# A helical minibinder against a Mariprofundus Hpt domain protein

A lone histidine sits on a loop at one edge of this binding site, beside a stretch of helical surface rich in small and hydrophobic residues. It belongs to the target, an Hpt domain-containing protein from Mariprofundus sp. NF. Every structure here was predicted, and each verdict on binding came from assessing those models, with nothing measured.

Target sequence: MREGVVAGMDSGLTTSALLDDEKLASLFTMIRAPGKREQLICAFESSGSEHVEKLKLAVAQNDREAFFKRLHSLKGSAGTMALCGLVAICSLREDDEHPLTVSQMSTCAKVVEEVYQHSCSLLRDYQKSSVL

Starting binder, 85 residues: MSREELEEILRFFAEKKPYLYQHVMELGEKVGREKFEELFAEAVEKQMEKAAGEVGEEPNDKLKRILRVAVLDYVELVEKYLASQ

The predicted pose of the binder on its target:
Amino acid sequence: MREGVVAGMDSGLTTSALLDDEKLASLFTMIRAPGKREQLICAFESSGSEHVEKLKLAVAQNDREAFFKRLHSLKGSAGTMALCGLVAICSLREDDEHPLTVSQMSTCAKVVEEVYQHSCSLLRDYQKSSVL
Amino acid sequence: MSREELEEILRFFAEKKPYLYQHVMELGEKVGREKFEELFAEAVEKQMEKAAGEVGEEPNDKLKRILRVAVLDYVELVEKYLASQ
């Protein structure tokens, strides 16, 4: 029985932790126009890159309102593309009674950027696999 | 906190927030079991202490809120540890 505190550390983490393959497949099955799937991935990459850039800027400016605005926007974009890992990382609500520190916002932005970059790579890997 | 208490928190975390849990465990592999337990417990204890005495929130909702913020502290602790190696 795997009862240890770090039982999950003995198992490999998979691509499915960040991308919901079944949900993405459902989305792409409904899209039949030539090149439309590529357009969706490109749109996500473009809008996501802007959200990540503005998120990091909000941290640098200590702009809490802008920080949560960009986090929420990225969460929505990620959800549309079945990027469940990025959705989870971006699922953080502003709480006036327990405001994040600047250090916590900075850390969040770093994690978001890392997971965003990995998520883009996974979308491109999925695209390559599904063409075959 | 005790090891038993930490294991209970991790089971709750894995059940309620599996994608965040997976990210936490992936990061923990970089520092090993002993250091992971130390740093994650430290982050959770800090947030539990800040929330001590708060009332009116459902216990499971309170723990979810604590864990979400504790993850940010945990990431920072791991980064500091790795930078010092």

The binder initially laid helix 2 against target Met9, Leu13, Ala17, Cys84, Ala88, Ile89 and Val111. Its helix 4 ran across target Leu92, Leu100 and the helix bearing Gln104 and Lys110, while binder Glu54 and Arg65 reached the loop histidine, His98. Each round made replacements in the template, the best binder so far, and was judged against it.

## Round 1: Leu6Ala/Glu79Ile

Leu6Ala/Glu79Ile was expected to hurt binding severely. Binder Glu79, on helix 4, had formed a salt bridge with target Lys110, though near the like-charged Glu114. Leu6, on helix 1, had no lasting target contact. The variant could not be placed confidently, perhaps because isoleucine cannot pair with lysine or because alanine weakened the binder's fold.

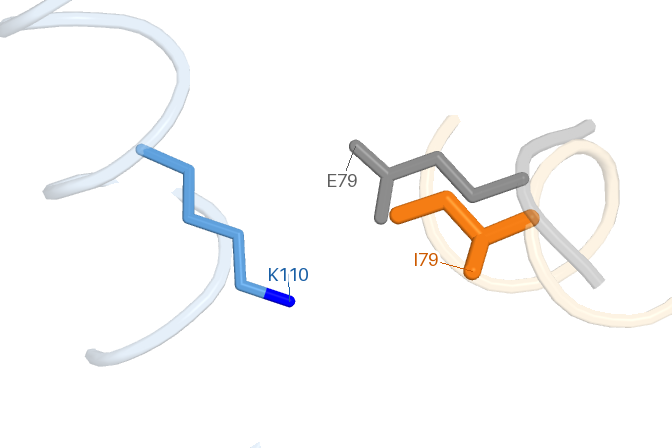
Glu79Ile, laid onto the earlier pose near target Lys110, with the old side chain gray, the new one orange and target residues blue. These views use one predicted model apiece and draw its polar contacts as dashes; the text follows the consensus of the predictions, so the two can differ.

## Round 2: Tyr19Met/Arg33Phe

Tyr19Met/Arg33Phe was also expected to hurt badly. Binder Tyr19, on helix 2, had rested on target Ala17 and Cys84, while Arg33, on helix 3, only grazed Val6. No reliable pose emerged, leaving the cause unresolved.

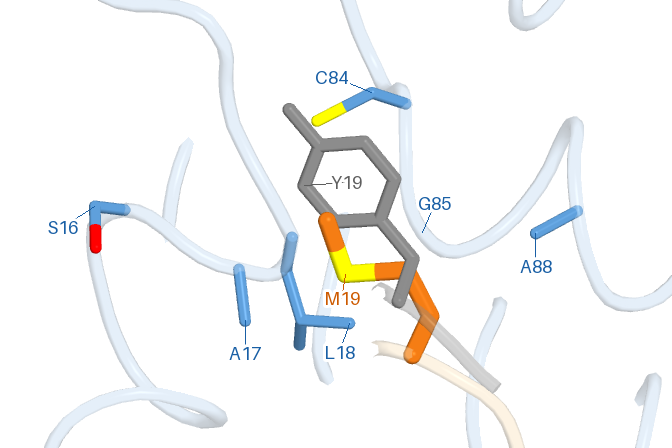
Tyr19Met near target Ala17, Cys84 and Ala88.

## Round 3: Leu10Val/Arg33Thr

The expectation for Leu10Val/Arg33Thr was that it would hurt. Binder position 10, on helix 1, made no stable target contact either way, and Thr33 lost only a faint touch on target Val6. The contacts explained little, though both new residues are beta-branched and generally suit helices less well.

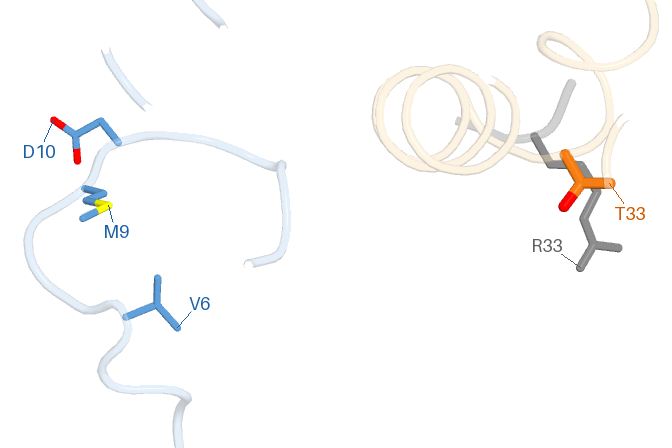
Arg33Thr near target Val6, Met9 and Asp10.

## Round 4: Glu29Gln/Val69Thr

Glu29Gln/Val69Thr was expected to hurt. On binder helix 2, Gln29 turned a glancing contact with target Met9 into packing and a backbone hydrogen bond. On helix 4, however, Val69 had sat against target Leu100, whereas Thr69 only brushed Leu100 and Gln104. A hydroxyl beside that leucine may have cost more than the new bond returned.

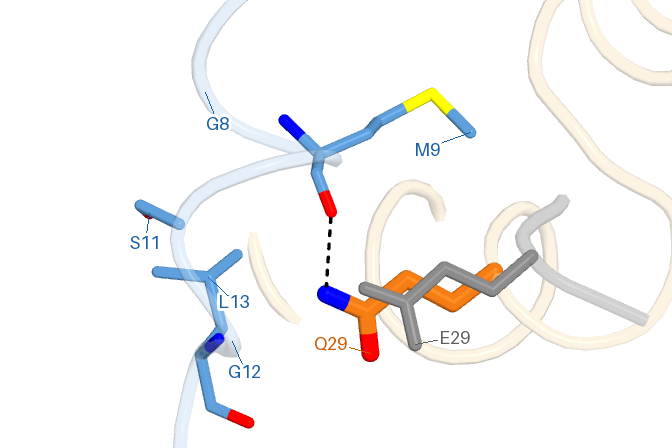
Glu29Gln near target Met9, Gly12 and Leu13.

## Round 5: Leu6Tyr/Tyr19Ala

With Leu6Tyr/Tyr19Ala came a change expected to hurt greatly. No trustworthy pose was found. Alanine would cover little of target Ala17 and Cys84, where the binder's ring had lain, but a bulky Tyr6 could equally have disturbed the fold.

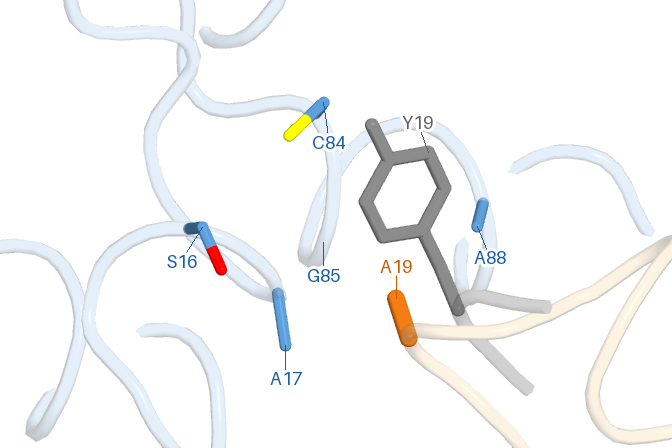
Tyr19Ala near target Ala17, Cys84 and Ala88.

## Round 6: His23Tyr/Glu26Ser

His23Tyr/Glu26Ser was expected to help, and it became the template. On binder helix 2, His23 had contacted target Ile89 and Val111. Tyr23 kept both, extended to Leu13 and Val115, and hydrogen-bonded to Glu114. Ser26 retained the glutamate's contact with target Leu13 and added Gly12. The pose shifted, and binder Glu79 no longer lay close to target Glu114.

The larger ring plausibly filled the hydrophobic patch better, while serine allowed a close approach without a charge. Neither was tried alone, so the credit belonged to the pair.

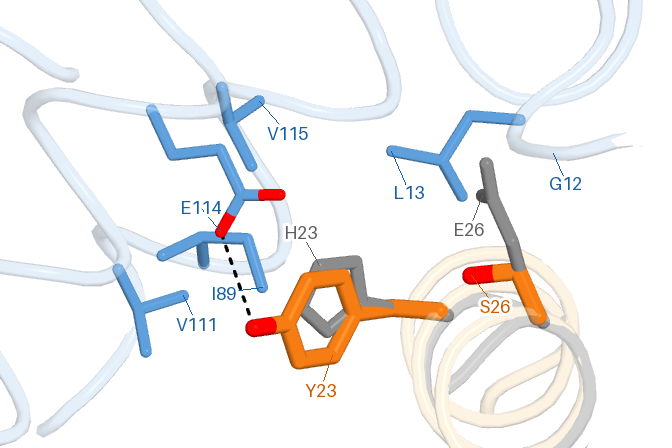
His23Tyr/Glu26Ser among target Gly12, Leu13, Ile89, Val111, Glu114 and Val115.

## Round 7: Ser26Val/Glu29Leu

Ser26Val/Glu29Leu was expected to hurt. Binder Val26 added target Met9 to the serine's contacts, and Leu29 settled against Val6 and Met9, where glutamate had only skimmed Met9 and its neighbours. The extra hydrophobic contact brought no predicted gain, and the contacts did not reveal why.

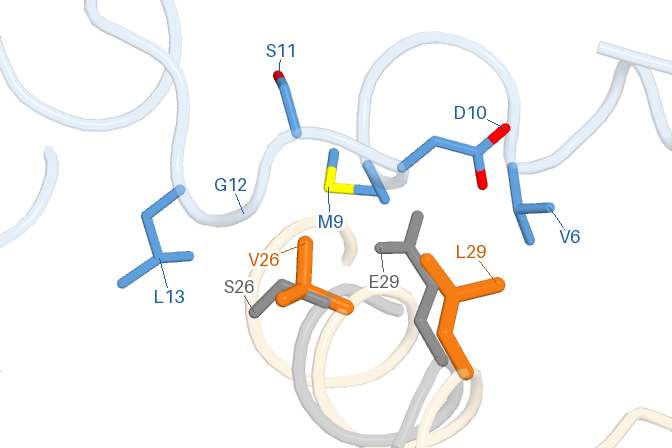
Ser26Val/Glu29Leu near target Val6, Met9, Gly12 and Leu13.

## Round 8: Met25Ala/Val69Ile

Met25Ala/Val69Ile was expected to help and was carried forward as the new template. By now binder position 25, on helix 2, had no persistent target contact, and alanine made none. Ile69 lightly touched target Leu100 and Gln104, as valine had, and also reached Leu92. Binder Arg68 gained a hydrogen bond to the target's Ile89 backbone. Taken with round 4, this suggested that position 69 suited a hydrophobic side chain, although Ala25 may have contributed.

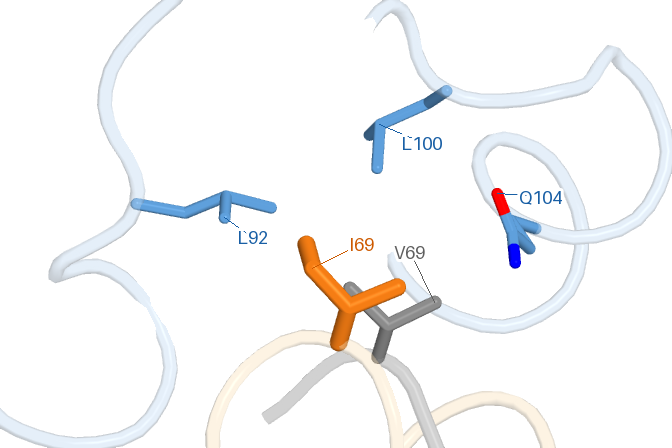
Val69Ile beside target Leu92, Leu100 and Gln104.

## Round 9: Ser26Gln/Arg68Trp

Ser26Gln/Arg68Trp was expected to hurt considerably. Binder Arg68, on helix 4, had hydrogen-bonded to the backbone of target Ile89 and Ser91 while lying against Leu92. Tryptophan leaned on Ile89 and Leu92 without those bonds, and Gln26 exchanged packing on target Leu13 for a hydrogen bond to Thr14. Arginine offers several donors to backbone carbonyls, which a ring probably could not match.

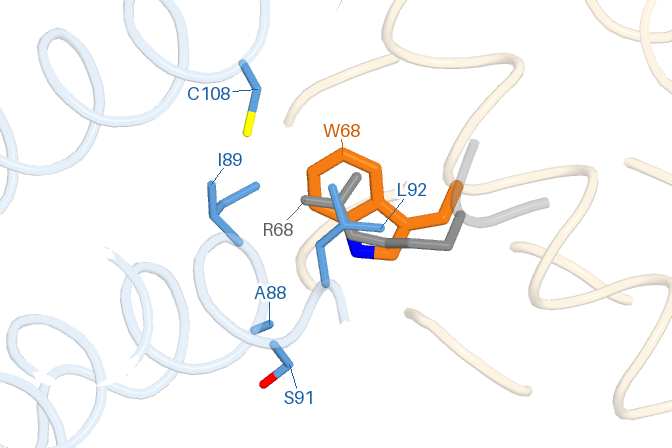
Arg68Trp near target Ile89, Ser91 and Leu92.

## Round 10: Arg65Gln/Arg68Met

Replacing two arginines in Arg65Gln/Arg68Met was expected to hurt sharply. Binder Arg65, on helix 4, had both lain against and hydrogen-bonded to target His98, but glutamine turned to Arg93 and its backbone. Met68 contacted target Ser91 and Leu92 but could not donate hydrogen bonds. Binder Leu72 also lost target Leu100, though Ile69 moved onto it. The binder's hold on this loop had apparently loosened.

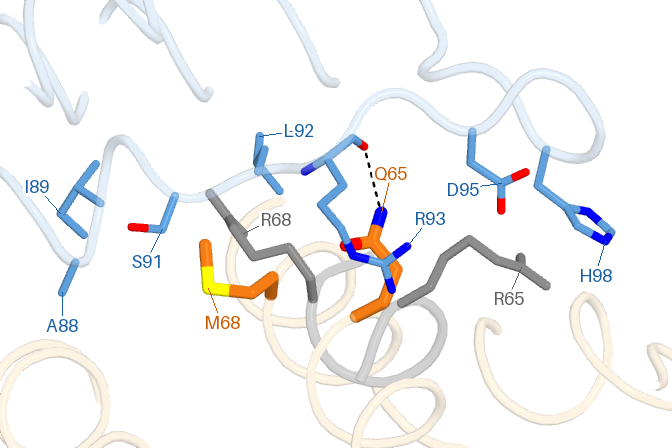
Arg65Gln/Arg68Met near target Ile89, Ser91, Leu92, Arg93 and His98.

## Round 11: Tyr19Phe/Glu58Asp

Though conservative, Tyr19Phe/Glu58Asp was expected to hurt. Binder Phe19 still covered target Ala17 and Cys84, and loop position 58 had no regular target contact before or after. Binder Leu20 gained packing on target Ile89, but Tyr23 and Arg68 lost their contacts with it. Either the missing hydroxyl or the shorter loop side chain may have altered the seating.

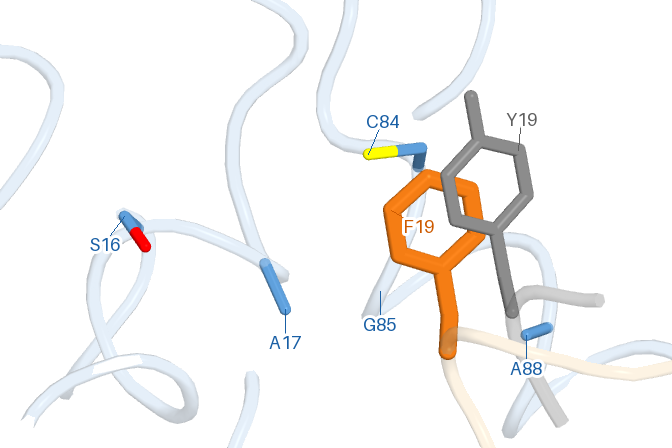
Tyr19Phe near target Ala17 and Cys84.

## Round 12: Arg68Trp/Leu72Ile

Arg68Trp/Leu72Ile was expected to hurt by a wide margin. This time binder Trp68 kept a hydrogen bond to the target's Ile89 backbone, but not to Ser91. On helix 4, Ile72 retained the leucine's contacts with target Gln104 and Cys108 while trading Leu100 for Thr107. Binder Glu54 and Arg65 both lost their hydrogen bonds to target His98, suggesting a disturbance that spread along the loop.

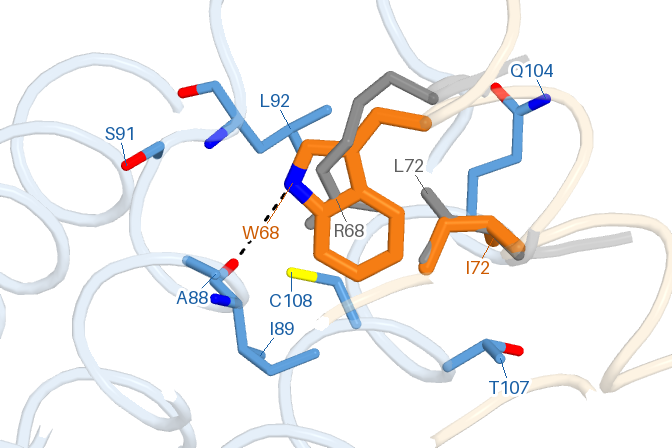
Arg68Trp/Leu72Ile near target Ile89, Ser91, Leu92, Gln104, Thr107 and Cys108.

## Round 13: Glu54Ala/Glu76Lys

For Glu54Ala/Glu76Lys, the expected effect was to hurt substantially. In a binder loop, Ala54 gave up the hydrogen bond to target His98. On helix 4, Glu76 had hydrogen-bonded to target Ser103 and Thr107, which lysine scarcely reached. Binder Arg65 gained a salt bridge with target Asp95, but this apparently did not offset the losses.

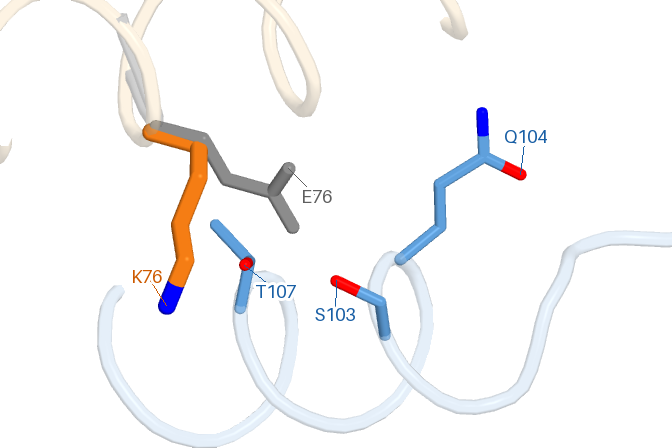
Glu76Lys near target Ser103, Gln104 and Thr107.

## Round 14: Ser26Asn/Glu79Pro

Ser26Asn/Glu79Pro was expected to hurt heavily. Binder Asn26 left target Leu13 to hydrogen-bond with Thr14, and Pro79 lost the salt bridge to Lys110. The pose moved, separating binder Tyr23 from target Leu13 and binder Arg65 from target His98. Proline, which lacks a backbone amide hydrogen, may also have distorted helix 4.

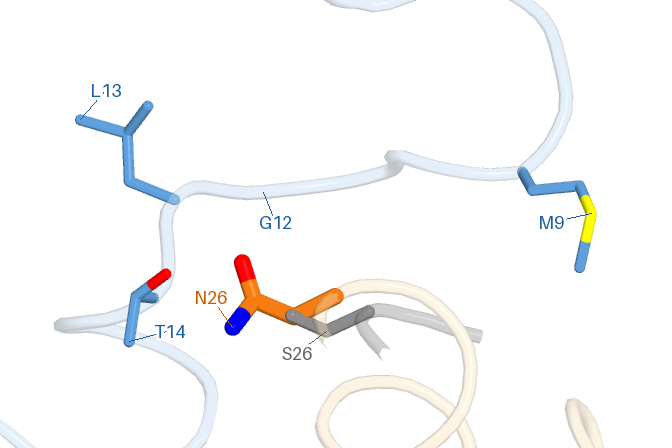
Ser26Asn near target Gly12, Leu13 and Thr14.

## Round 15: Arg65Gln/Glu76Val

Arg65Gln/Glu76Val was likewise expected to hurt a great deal. Binder Gln65 again abandoned target His98, only grazing Arg93, and Val76 kept contact with Thr107 without the hydrogen bonds. Binder Glu54 and Arg68 ended up near like charges, target Asp95 and Arg93 respectively. Glutamine may have been too short to hold the histidine.

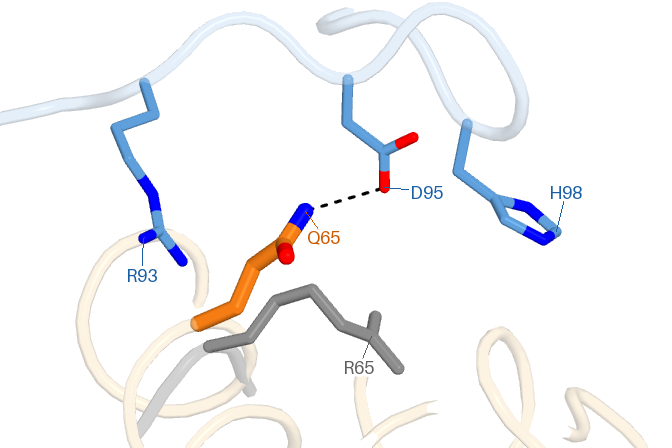
Arg65Gln near target Arg93, Asp95 and His98.

## Round 16: Leu20Ala/Arg68Thr

Shortening two side chains with Leu20Ala/Arg68Thr was expected to hurt severely. On binder helix 2, Ala20 lost a light touch on target Ala88 and Ile89. Thr68 still met target Leu92 but made neither backbone hydrogen bond, suggesting again that packing there could not stand in for arginine.

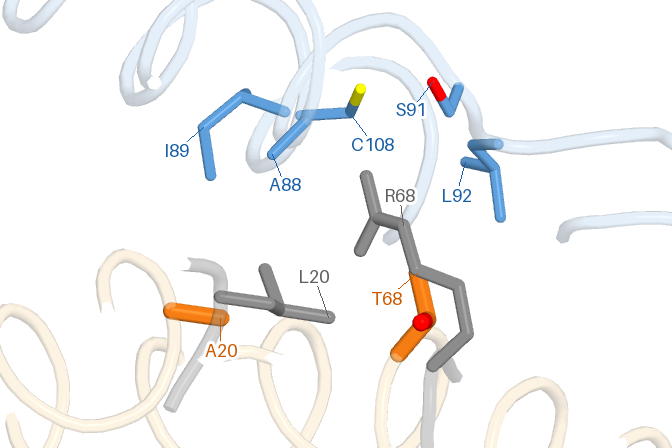
Leu20Ala/Arg68Thr near target Ala88, Ile89, Ser91 and Leu92.

## Round 17: Tyr19Arg/Glu76His

Tyr19Arg/Glu76His was expected to make little difference, and the template stayed. Binder Arg19 lay against target Cys84 and Ala88 instead of Ala17 and Cys84, while His76 only brushed Ser103 and Thr107. Unless the two effects cancelled, neither the ring at 19 nor the hydrogen bonds at 76 were essential. That pointed more toward the accompanying replacements in rounds 13 and 15.

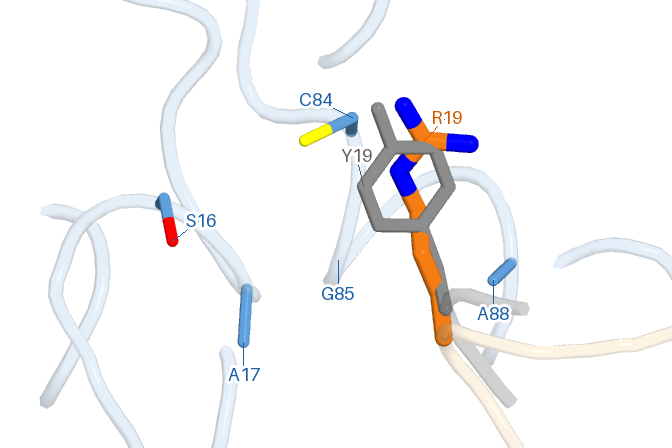
Tyr19Arg near target Ala17, Cys84 and Ala88.

## Round 18: Leu20Phe/Ser26Thr

Leu20Phe/Ser26Thr was expected to hurt markedly. Binder Phe20 pressed more fully on target Ala88 and Ile89, and Thr26 met Gly12 instead of Leu13. Binder Tyr23 lost target Leu13 and Ile89, and Arg68 lost its bond to the Ile89 backbone. The added bulk seemed to displace useful neighbours.

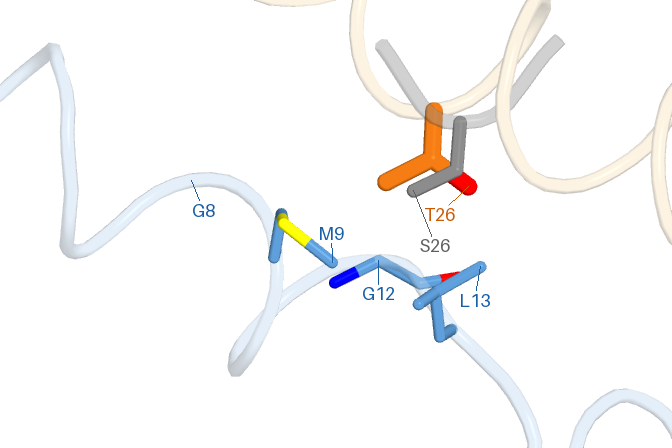
Ser26Thr near target Met9, Gly12 and Leu13.

## The final design

The best design was the round 8 template, carrying His23Tyr/Met25Ala/Glu26Ser/Val69Ile. Its interface was confidently modelled, and it was predicted to bind far better than the starting binder.

Final sequence: MSREELEEILRFFAEKKPYLYQYVASLGEKVGREKFEELFAEAVEKQMEKAAGEVGEEPNDKLKRILRIAVLDYVELVEKYLASQ

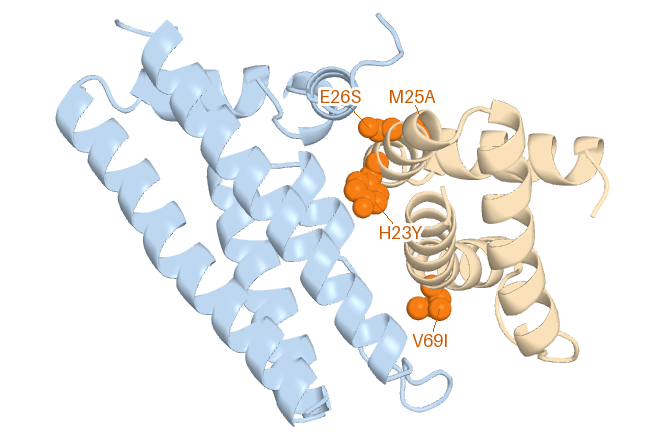
The final complex, with the target pale blue, the binder pale orange and side chains that differ from the start as orange spheres.

## What this target wants

Because replacements came in pairs, these preferences remain inferences. On binder helix 2, the predictions favored tyrosine at 23 across target Leu13, Ile89, Val111 and Val115, with a small serine at 26 and leucine kept at 20. Position 19 appeared to accept a long side chain with a polar tip, either tyrosine or arginine.

On helix 4, they favored arginine at 68 for the target's Ile89 and Ser91 backbone, and arginine at 65, with loop Glu54, for His98. Hydrophobic Ile69 and Leu72 suited the surface around target Leu100, and Glu79 complemented Lys110. Binder Asp73 and Val75 also contacted the target but were never varied.

The predictions disfavored enlarging 20 or 26, replacing either arginine, putting threonine at 69 and removing the charge at 79. Added contacts generally failed to pay when those around target Leu13, Ile89 or His98 were lost.